# Fitting an antibody to phage baseplate assembly protein W

The antibody Fv covers a largely helical surface of phage baseplate assembly protein W from Plesiomonas shigelloides, where leucine, alanine and phenylalanine side chains lie beside a row of aspartates, with loops along the edges.

Target sequence: MFGMDARTGRTLRGFEQLASRLQQLFTTRQGSRYRRRAFGCHVPDYLGRNVSPDVALLIKADMFDAMADPANGITDFSPKRIELKPADAGFFVSIFGHYEGEYVEVKVHV

Starting antibody: VH: QVQLVQSGAEVKKPGASVKVSCKAFGYTFTFYRIHWVRQAPGQGLEWVGWIHPQIGVTNYAQKFQGRVTMTRDTSISTAYMELSRLRSDDTAVYYCARGTGHTGALDIWGQGTMVTVSS VL: DIQMTQSPSSVSASVGDRVTIACRASESIGGDLNWYQQRPGKAPQLLIYAASNLQSGVPSRFSGSGSGTDFTLTINSLQPEDFATYYCQQSYSDPLTFGGGTKLEIK

The predicted pose of the binder on its target:
């Protein structure tokens, strides 16, 4: 069943919105939105490249930078760890951290 | 007050190593990369590399690859740059600077550390 | 590596003058161009980020423009404290690279 935890429906709905916001962030090249040129990141620049262990570390560094950038508005999540897995196109990403005091895993496709 | 405070000046002989520290104050140390930039006397600015304190990943200019090591201690909000096999042309002021965002500007600079390499 | 070329290498000007400094990248860097001021014996200080955005605390007489390969720093109505060396720097890709600097001297 999708993520309606009986303990707190608010946290589950806000969590889905967090995942959507991170999905948008990591798929948006910085400067590509006319009205929000500061929004975005540089993670899309790695699309189509082989993801060696060294490149994976650079991608993670870029993701942490993007989440910390005030222009991107990720103020309700404190990321601690990122795992990347290659996909047929792009990456499967797991971002671990604190959301409203709870340690969570956010999954996104880049 | 957001600032970066660096260790004091060093005088070294060729072949030695130097380790410069950079302590961060007034912001969340792990949110921003620390860059190292040097400036030889009377010369321009030269990028040495960066470290991302959250995960300890580094990227060095090719010129320094194999001679520079950047580390950090997140418990004391301090970054380090060590340069080995020093030569006289390594004489410079070494700055640490905070990078904003992925490709952002260097918005906060340390006061600089003079490293003099002479025989 | 992206090479940054500044011109002129030095300029003499008087208080109240308008000065323009040019910076050219060897390939397109979009808007990822930053400007720094360095006074003698001091660390550089950020003036302008992302081509045209004033850093907090920087006087409005400083402005930046450009995109792609050609960028300009303009200082309107020079003040005595503006006599310094100015550097452009691209942050589009590693390695980060700086222009050679422009020394602004009192006439």
């Amino acid at each position: 069943m999708f993520g309606m935890d009986a303990r707190t429906g608010r946290t589950l709905r806000g969590f889905e919105q967090l995942a959507s916001r991170l999905q948008q962030l990591f798929t948006t090249r910085q400067g590509s939105r006319y009205r929000r040129r500061a929004f975005g990141c540089h993670v899309p620049d790695y699309l189509g490249r082989n993801v060696s262990p060294d490149v994976a570390l650079l991608i993670k560094a870029d993701m942490f930078d993007a989440m910390a950038d005030p222009a991107n508005g990720i103020t309700d999540f404190s990321p601690k760890r990122i795992e990347l897995k290659p996909a047929d196109a792009g990456f499967f990403v797991s971002i671990f951290g604190h959301y409203e005091g709870e340690y969570v895993e956010v999954k996104v496709h880049v | 007050q957001v600032q970066l405070v660096q260790s004091g000046a060093e005088v070294k002989k060729p072949g030695a190593s130097v380790k410069v520290s950079c302590k961060a104050f007034g912001y969340t140390f792990t949110f921003y990369r620390i860059h190292w930039v040097r400036q030889a006397p009377g010369q321009g600015l030269e990028w040495v590399g960066w470290i991302h304190p959250q995960i300890g990943v580094t990227n060095y200019a090719q010129k320094f690859q194999g001679r520079v090591t950047m580390t950090r201690d997140t418990s004391i909000s301090t970054a380090y740059m060590e340069l080995s096999r020093l030569r006289s042309d390594d004489t410079a002021v070494y700055y640490c600077a905070r990078g904003t965002g992925h490709t952002g500007a260097l918005d906060i600079w340390g006061q600089g550390t003079m490293v003099t390499v002479s025989s | 590596d992206i090479q940054m070329t500044q011109s002129p290498s030095s300029v003499s000007a008087s208080v109240g003058d308008r000065v323009t400094i040019a910076c050219r990248a060897s390939e397109s860097i979009g808007g990822d161009l930053n400007w720094y001021q360095q006074r003698p014996g001091k660390a550089p200080q950020l003036l302008i980020y992302a081509a045209s955005n004033l850093q907090s605390g920087v006087p409005s007489r400083f402005s930046g423009s450009g995109s792609g390969t050609d960028f300009t720093l303009t200082i309107n109505s020079l003040q005595p404290e503006d006599f310094a060396t100015y550097y452009c720097q691209q942050s589009y890709s590693d390695p980060l690279t700086f222009g050679g600097g422009t020394k602004l001297e009192i006439k």

Antibody residues carry HC or LC for heavy or light chain, and residues without a prefix are the target's. Numbering is sequential along each chain. The structures and binding effects described here may be plausible, but all are computed and none is measured.

At the start, HC W50, HC H52, HC Q54, HC I55 and HC V57 of CDR-H2 cover the patch formed by L57, L58, K60, A61 and F64. In CDR-H1, HC F31 rests on A68 and HC R33 pairs with D62 and D65, while HC H102 of CDR-H3 lies against H42 and D65. Each candidate is made from, and compared with, the best design so far, called the baseline.

## 1. HC positions 33 and 101

HC R33->P with HC G101->I is predicted to be strongly deleterious. The arginine forms salt bridges with D62 and D65, and the glycine only grazes D65 and D69. The candidate cannot be placed reliably on the target. Proline removes the charge and constrains the backbone, a plausible cause, though isoleucine may contribute.

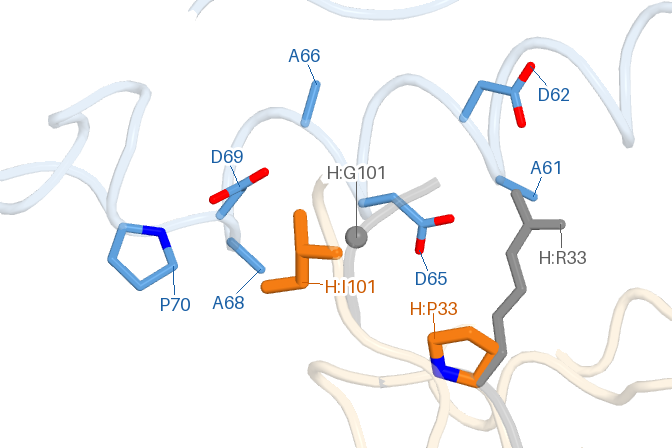
HC R33->P and HC G101->I laid onto the baseline pose near D62, D65 and D69, with old side chains gray, new ones orange and target residues blue. Throughout, dashed lines are the polar contacts of just the one model drawn; the text counts only contacts that most of the models share.

## 2. HC position 54 and LC position 94

With HC Q54->N and LC D94->G, predicted binding is greatly reduced. The glutamine lies against F64 and hydrogen-bonds to the K80 backbone, while the CDR-L3 aspartate has no steady partner. No dependable binding geometry emerges. The shorter asparagine may fail to reach K80, or glycine may loosen its loop.

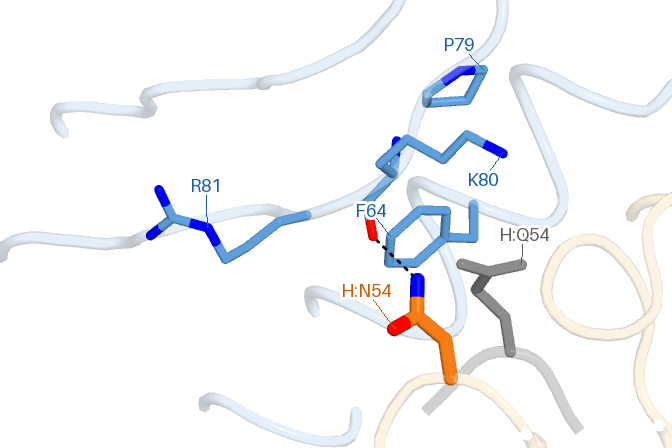
HC Q54->N beside F64, P79 and K80.

## 3. HC position 101 and LC position 92

HC G101->S with LC Y92->F is predicted to be neutral, and neither is kept. Serine settles against D65, and HC H102 gains a hydrogen bond to the A38 backbone. Phenylalanine loses the tyrosine's faint contact with R29. These small changes seem to cancel or matter little.

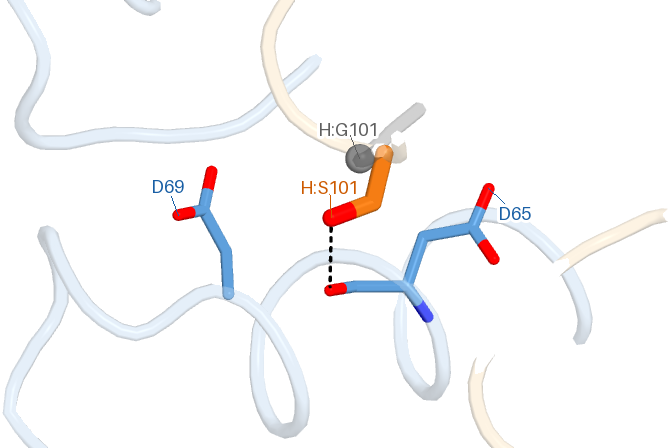
HC G101->S beside D65 and D69.

## 4. HC position 101 and LC positions 32 and 93

The candidate carrying HC G101->Y, LC D32->Y and LC S93->L comes out behind in the prediction. HC Y101 spreads over C41, H42, D62, D65, A66 and D69, hydrogen-bonding to D62 and the H42 backbone. LC Y32 only skims Q30 and H42, and LC L93 finds no partner. The pose shifts, parting HC H102 from H42 and breaking the salt bridge from HC R33 to D62, so the new contacts may not repay what they displace.

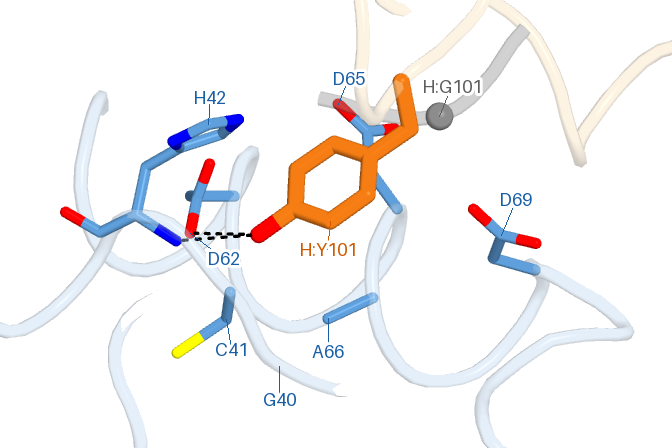
HC G101->Y among C41, H42, D62, D65 and D69.

## 5. HC positions 101 and 102

HC G101->Y with HC H102->R outperforms the baseline in silico, and both are carried forward. The tyrosine makes the same contacts as in candidate 4, again with a shifted pose and loss of the bridge from HC R33 to D62. Where histidine meets H42 and D65, arginine lies along Q30, A38 and D69. Its reach and positive charge plausibly suit this acidic surface, although the comparison does not isolate it.

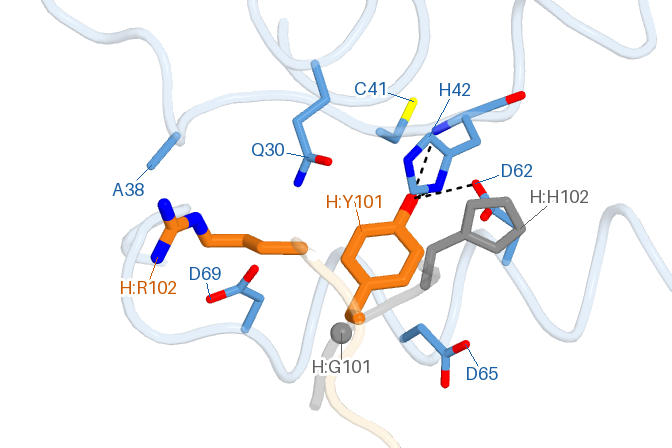
HC G101->Y and HC H102->R with Q30, A38, H42, D62, D65 and D69.

## 6. HC position 103 and LC position 32

With HC T103->R and LC D32->Y, predicted binding is improved, and both join the baseline. Neither old residue holds the target steadily. Both new ones lean on H42, and the arginine forms a salt bridge with D45. HC R33 regains D62, while HC Y101 leaves C41 and picks up A68 and P70. Adding a positive charge and removing a negative one may both help near the target's aspartates.

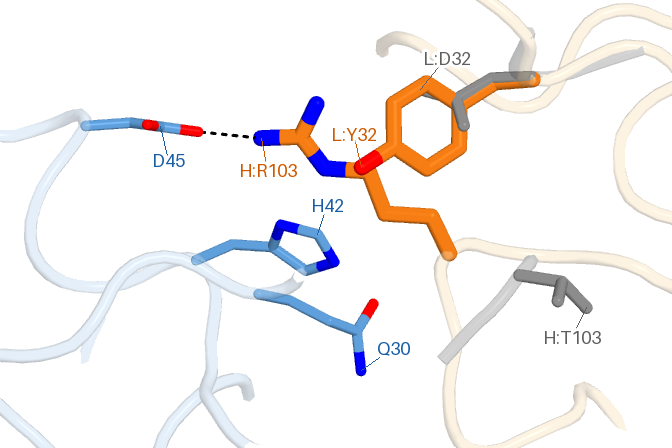
HC T103->R and LC D32->Y near Q30, H42 and D45, with the old binder laid onto the new pose.

## 7. HC positions 33, 52 and 102

Together, HC R33->K, HC H52->V and HC R102->V come out far behind in the prediction, with no trustworthy pose. In the baseline, HC R33 bridges D62 and D65, HC H52 hydrogen-bonds to D65, and HC R102 pairs with D69. Valine side chains cannot make these polar links, and lysine keeps the charge without arginine's broad hydrogen-bonding group. Any of these losses could be responsible.

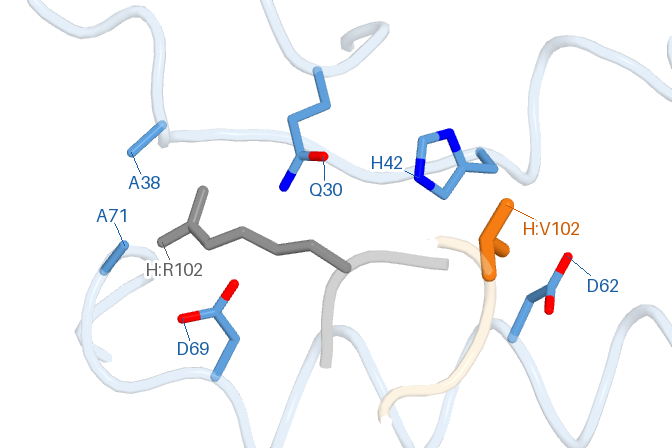
HC R102->V laid onto the baseline pose near A38, H42 and D69.

## 8. HC positions 31 and 33

HC F31->V with HC R33->Y underperforms severely in silico, and its placement is uncertain. Valine offers A68 less surface than phenylalanine does. Tyrosine cannot reproduce the salt bridges to D62 and D65, which seems the likelier problem.

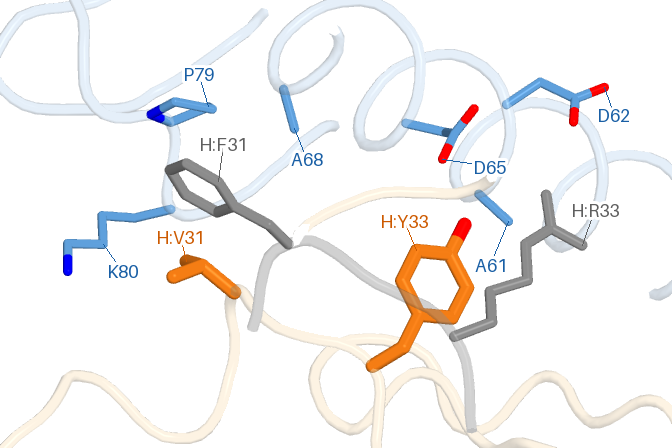
HC F31->V and HC R33->Y near D62, D65 and A68.

## 9. HC position 101

HC Y101->N is predicted to be beneficial and enters the baseline. The ring's contacts with A68, D69 and P70 give way to asparagine resting on D65. Next door, HC R102 leaves A38, hydrogen-bonds to the H42 backbone and pairs with D45. The smaller residue may help chiefly by letting its neighbour reposition.

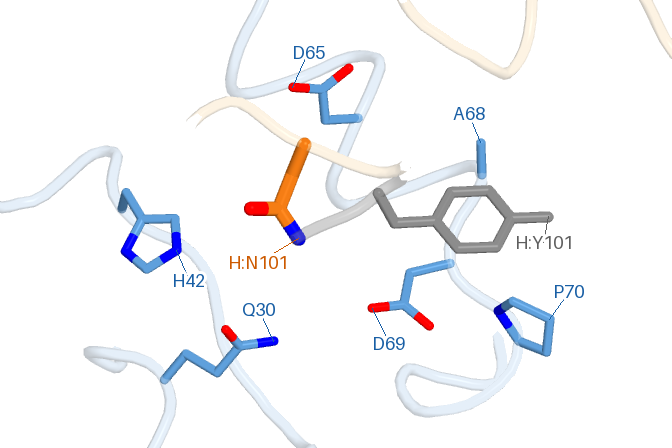
HC Y101->N beside D65, A68, D69 and P70.

## 10. HC positions 55 and 102

After HC I55->W and HC R102->K, predicted binding is sharply reduced. The isoleucine fits against K60, A61 and F64, and the arginine engages H42, D45 and D62. Tryptophan may be too bulky, and lysine may not span the same partners, but without a reliable pose both ideas remain conjecture.

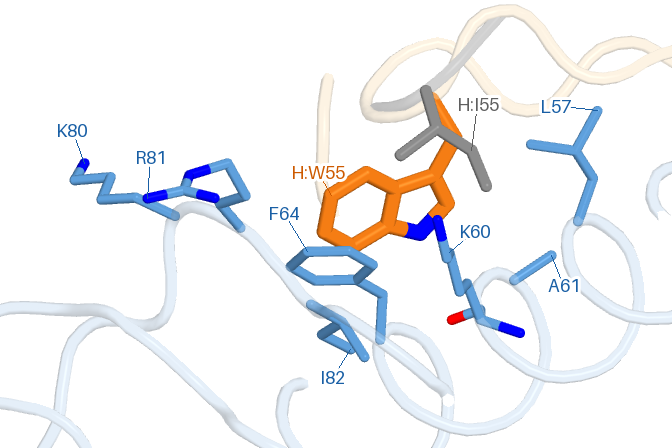
HC I55->W laid onto the baseline pose near K60, A61 and F64.

## 11. LC position 93

LC S93->L alone is predicted to be strongly deleterious. Neither serine nor leucine contacts the target steadily, so local contacts do not explain the result. Elsewhere, HC Q54 loses its hydrogen bond to K80, and HC R102 loses its bonds to D45 and the H42 backbone, suggesting an indirect effect on how this baseline sits.

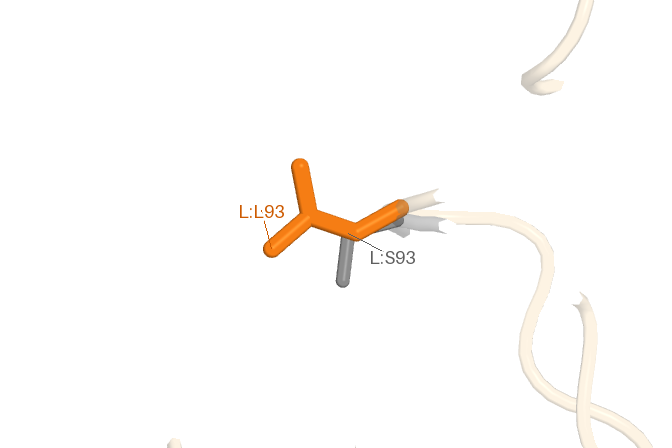
LC S93->L, with no target residue near enough to be drawn.

## 12. HC position 101 and LC position 95

HC N101->Y with LC P95->I underperforms in silico. Tyrosine trades D65 for A68, D69 and P70, with a hydrogen bond to the A68 backbone, while LC position 95 stays out of steady contact. The pose shifts and HC R103 gains a salt bridge to D62, but HC R102 lets go of H42 and D45. This appears to undo the gain of candidate 9.

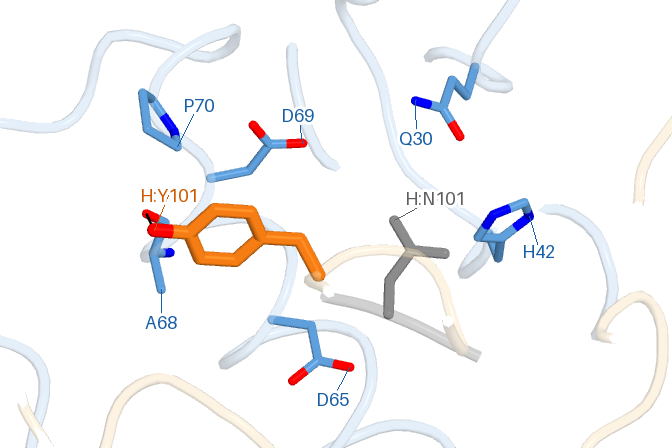
HC N101->Y near D65, A68, D69 and P70.

## 13. HC positions 33, 55 and 103

The combination of HC R33->H, HC I55->V and HC R103->T comes out far behind in the prediction and finds no convincing orientation. It removes the arginines that pair with D62, D65 and D45, and trims the side chain lying against K60, A61 and F64. Lost charge is a likely cause, though the replacements cannot be separated here.

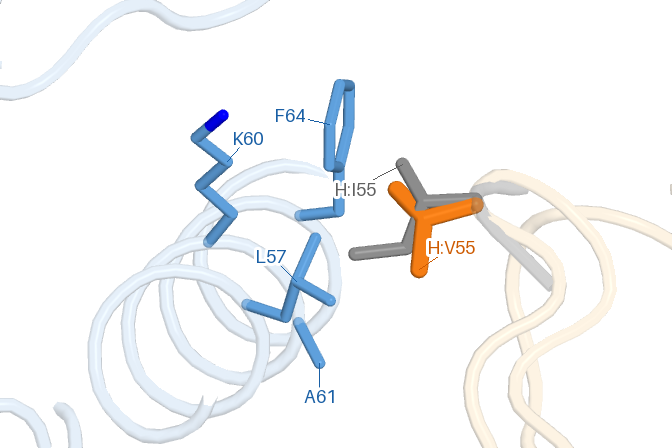
HC I55->V laid onto the baseline pose near L57, K60, A61 and F64.

## 14. HC position 33

With HC R33->H alone, predicted binding is greatly reduced, and the antibody has no well-defined position. Histidine is shorter and mostly uncharged, a poor substitute for an arginine bridging D62 and D65. This replacement could by itself account for candidate 13, and it suggests that losing the arginine also hurts candidates 1, 7 and 8.

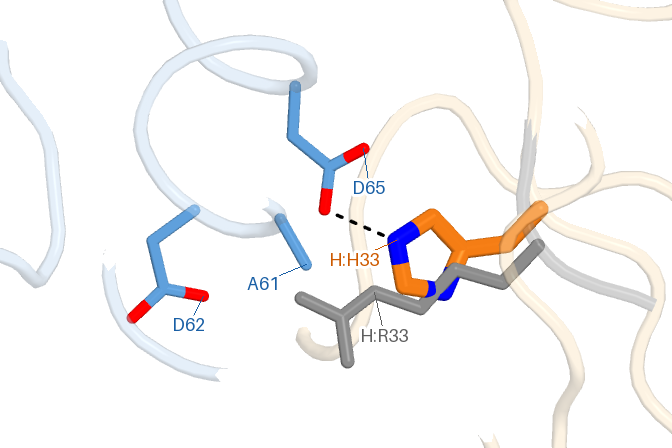
HC R33->H beside A61, D62 and D65.

## 15. HC position 31

HC F31->D leaves predicted binding essentially unchanged, so the baseline keeps phenylalanine. Aspartate rests on A68 as the ring does, and HC H52 gains contact with F64. The A68 contact apparently needs no aromatic ring and tolerates a negative charge.

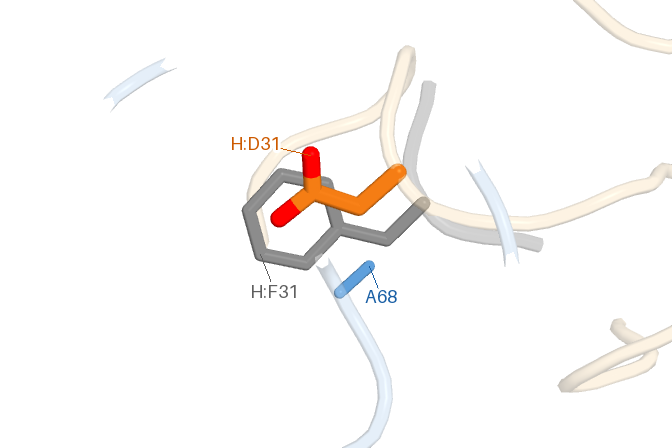
HC F31->D next to A68.

## 16. HC position 102

HC R102->H is predicted to be deleterious. Arginine forms salt bridges with D45 and D62 and hydrogen-bonds to the H42 backbone, whereas histidine makes no lasting contact. HC N101 also slips off D65. Both length and charge probably matter here.

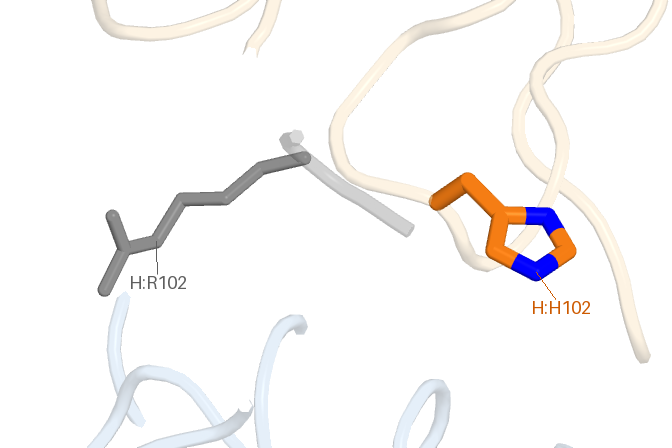
HC R102->H with the old binder laid onto the new pose and no target residue close enough to draw.

## 17. HC position 101 and LC positions 93 and 95

HC N101->Y, LC S93->L and LC P95->I together come out ahead in the prediction and become the baseline. In a shifted pose, HC Y101 extends from D65 over A68, D69 and P70, and its backbone hydrogen-bonds to Q30 and H42. Unlike the serine, LC L93 nestles against D45, Y46 and R49, with its backbone bonded to Y46. LC I95 has no steady partner. HC Q54 moves its hydrogen bond from the K80 backbone to that of P79, HC N59 meets L58, and HC R102 leaves H42.

Only the leucine distinguishes this candidate from candidate 12, so it helps here despite hurting in candidate 11. Perhaps removing the proline reshapes CDR-L3, or the tyrosine tilts the antibody, bringing leucine within reach of the target.

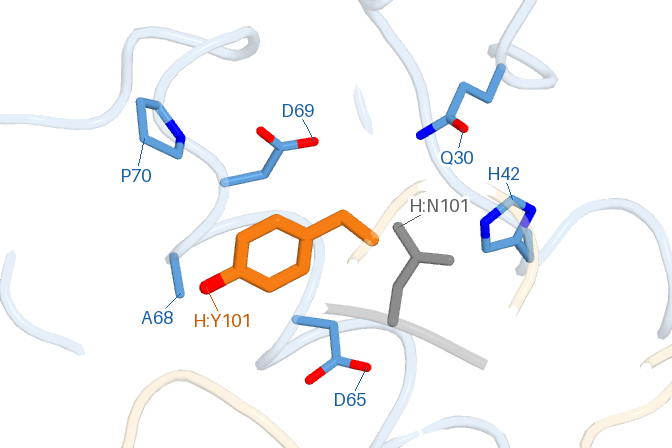
HC N101->Y with Q30, H42, D65, A68, D69 and P70.

## 18. LC position 94

LC D94->K underperforms the baseline in silico and is not kept. The aspartate sits close to the like-charged D62 but hydrogen-bonds to Y46. Lysine lies against L58 instead, and the hydrogen bonds from LC L93 to Y46 and from HC R103 to Q30 also disappear. That network seems to be worth more than relief of the repulsion.

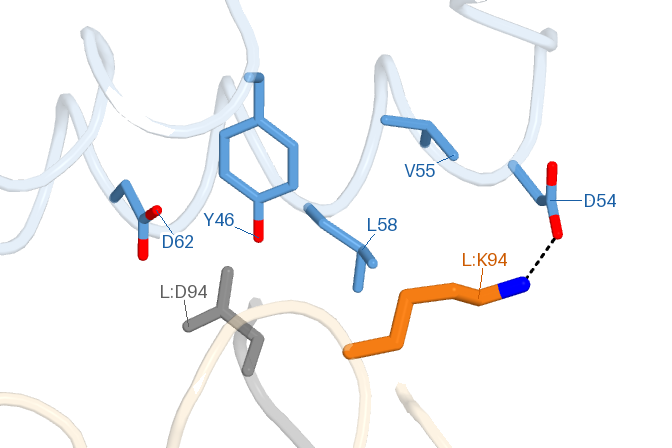
LC D94->K near Y46, L58 and D62.

## The resulting design

Candidate 17 is the overall best, with predicted binding greatly improved over the start and a confidently modelled interface. It carries HC G101->Y, HC H102->R, HC T103->R, LC D32->Y, LC S93->L and LC P95->I.

Final antibody: VH: QVQLVQSGAEVKKPGASVKVSCKAFGYTFTFYRIHWVRQAPGQGLEWVGWIHPQIGVTNYAQKFQGRVTMTRDTSISTAYMELSRLRSDDTAVYYCARGTYRRGALDIWGQGTMVTVSS VL: DIQMTQSPSSVSASVGDRVTIACRASESIGGYLNWYQQRPGKAPQLLIYAASNLQSGVPSRFSGSGSGTDFTLTINSLQPEDFATYYCQQSYLDILTFGGGTKLEIK

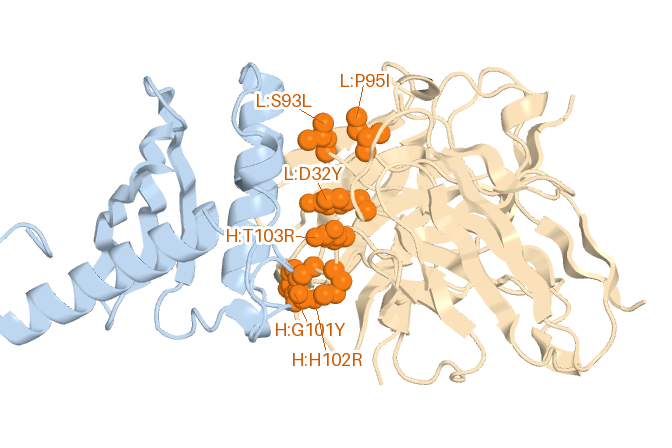
The whole final complex, with the target pale blue, the binder pale orange and side chains that differ from the start as orange spheres.

## What this target wants from a binder

The predictions favor arginine facing the target's aspartates. HC R33, bridging D62 and D65, is the clearest case, since every candidate lacking it falls far behind. HC R102, finally paired with D69, is preferred to histidine. HC R103 and LC Y32 are favored as a pair around H42.

On the hydrophobic patch, the favored designs keep the aromatic and aliphatic side chains of HC W50, HC I55 and HC V57, with HC H52 and HC Q54 supplying hydrogen bonds, though none of these is tested alone. Around D45, Y46 and R49, the final model uses LC Y92, a hydrophobic LC L93 and the hydrogen-bonding LC D94. The leucine is favored only alongside HC Y101 and LC I95, and without those light-chain replacements asparagine beats tyrosine at HC position 101. HC position 31 accepts either phenylalanine or aspartate.

The predictions argue against giving up the interface arginines, reversing a charge without checking its hydrogen bonds, and assuming that a residue out of contact is free to change.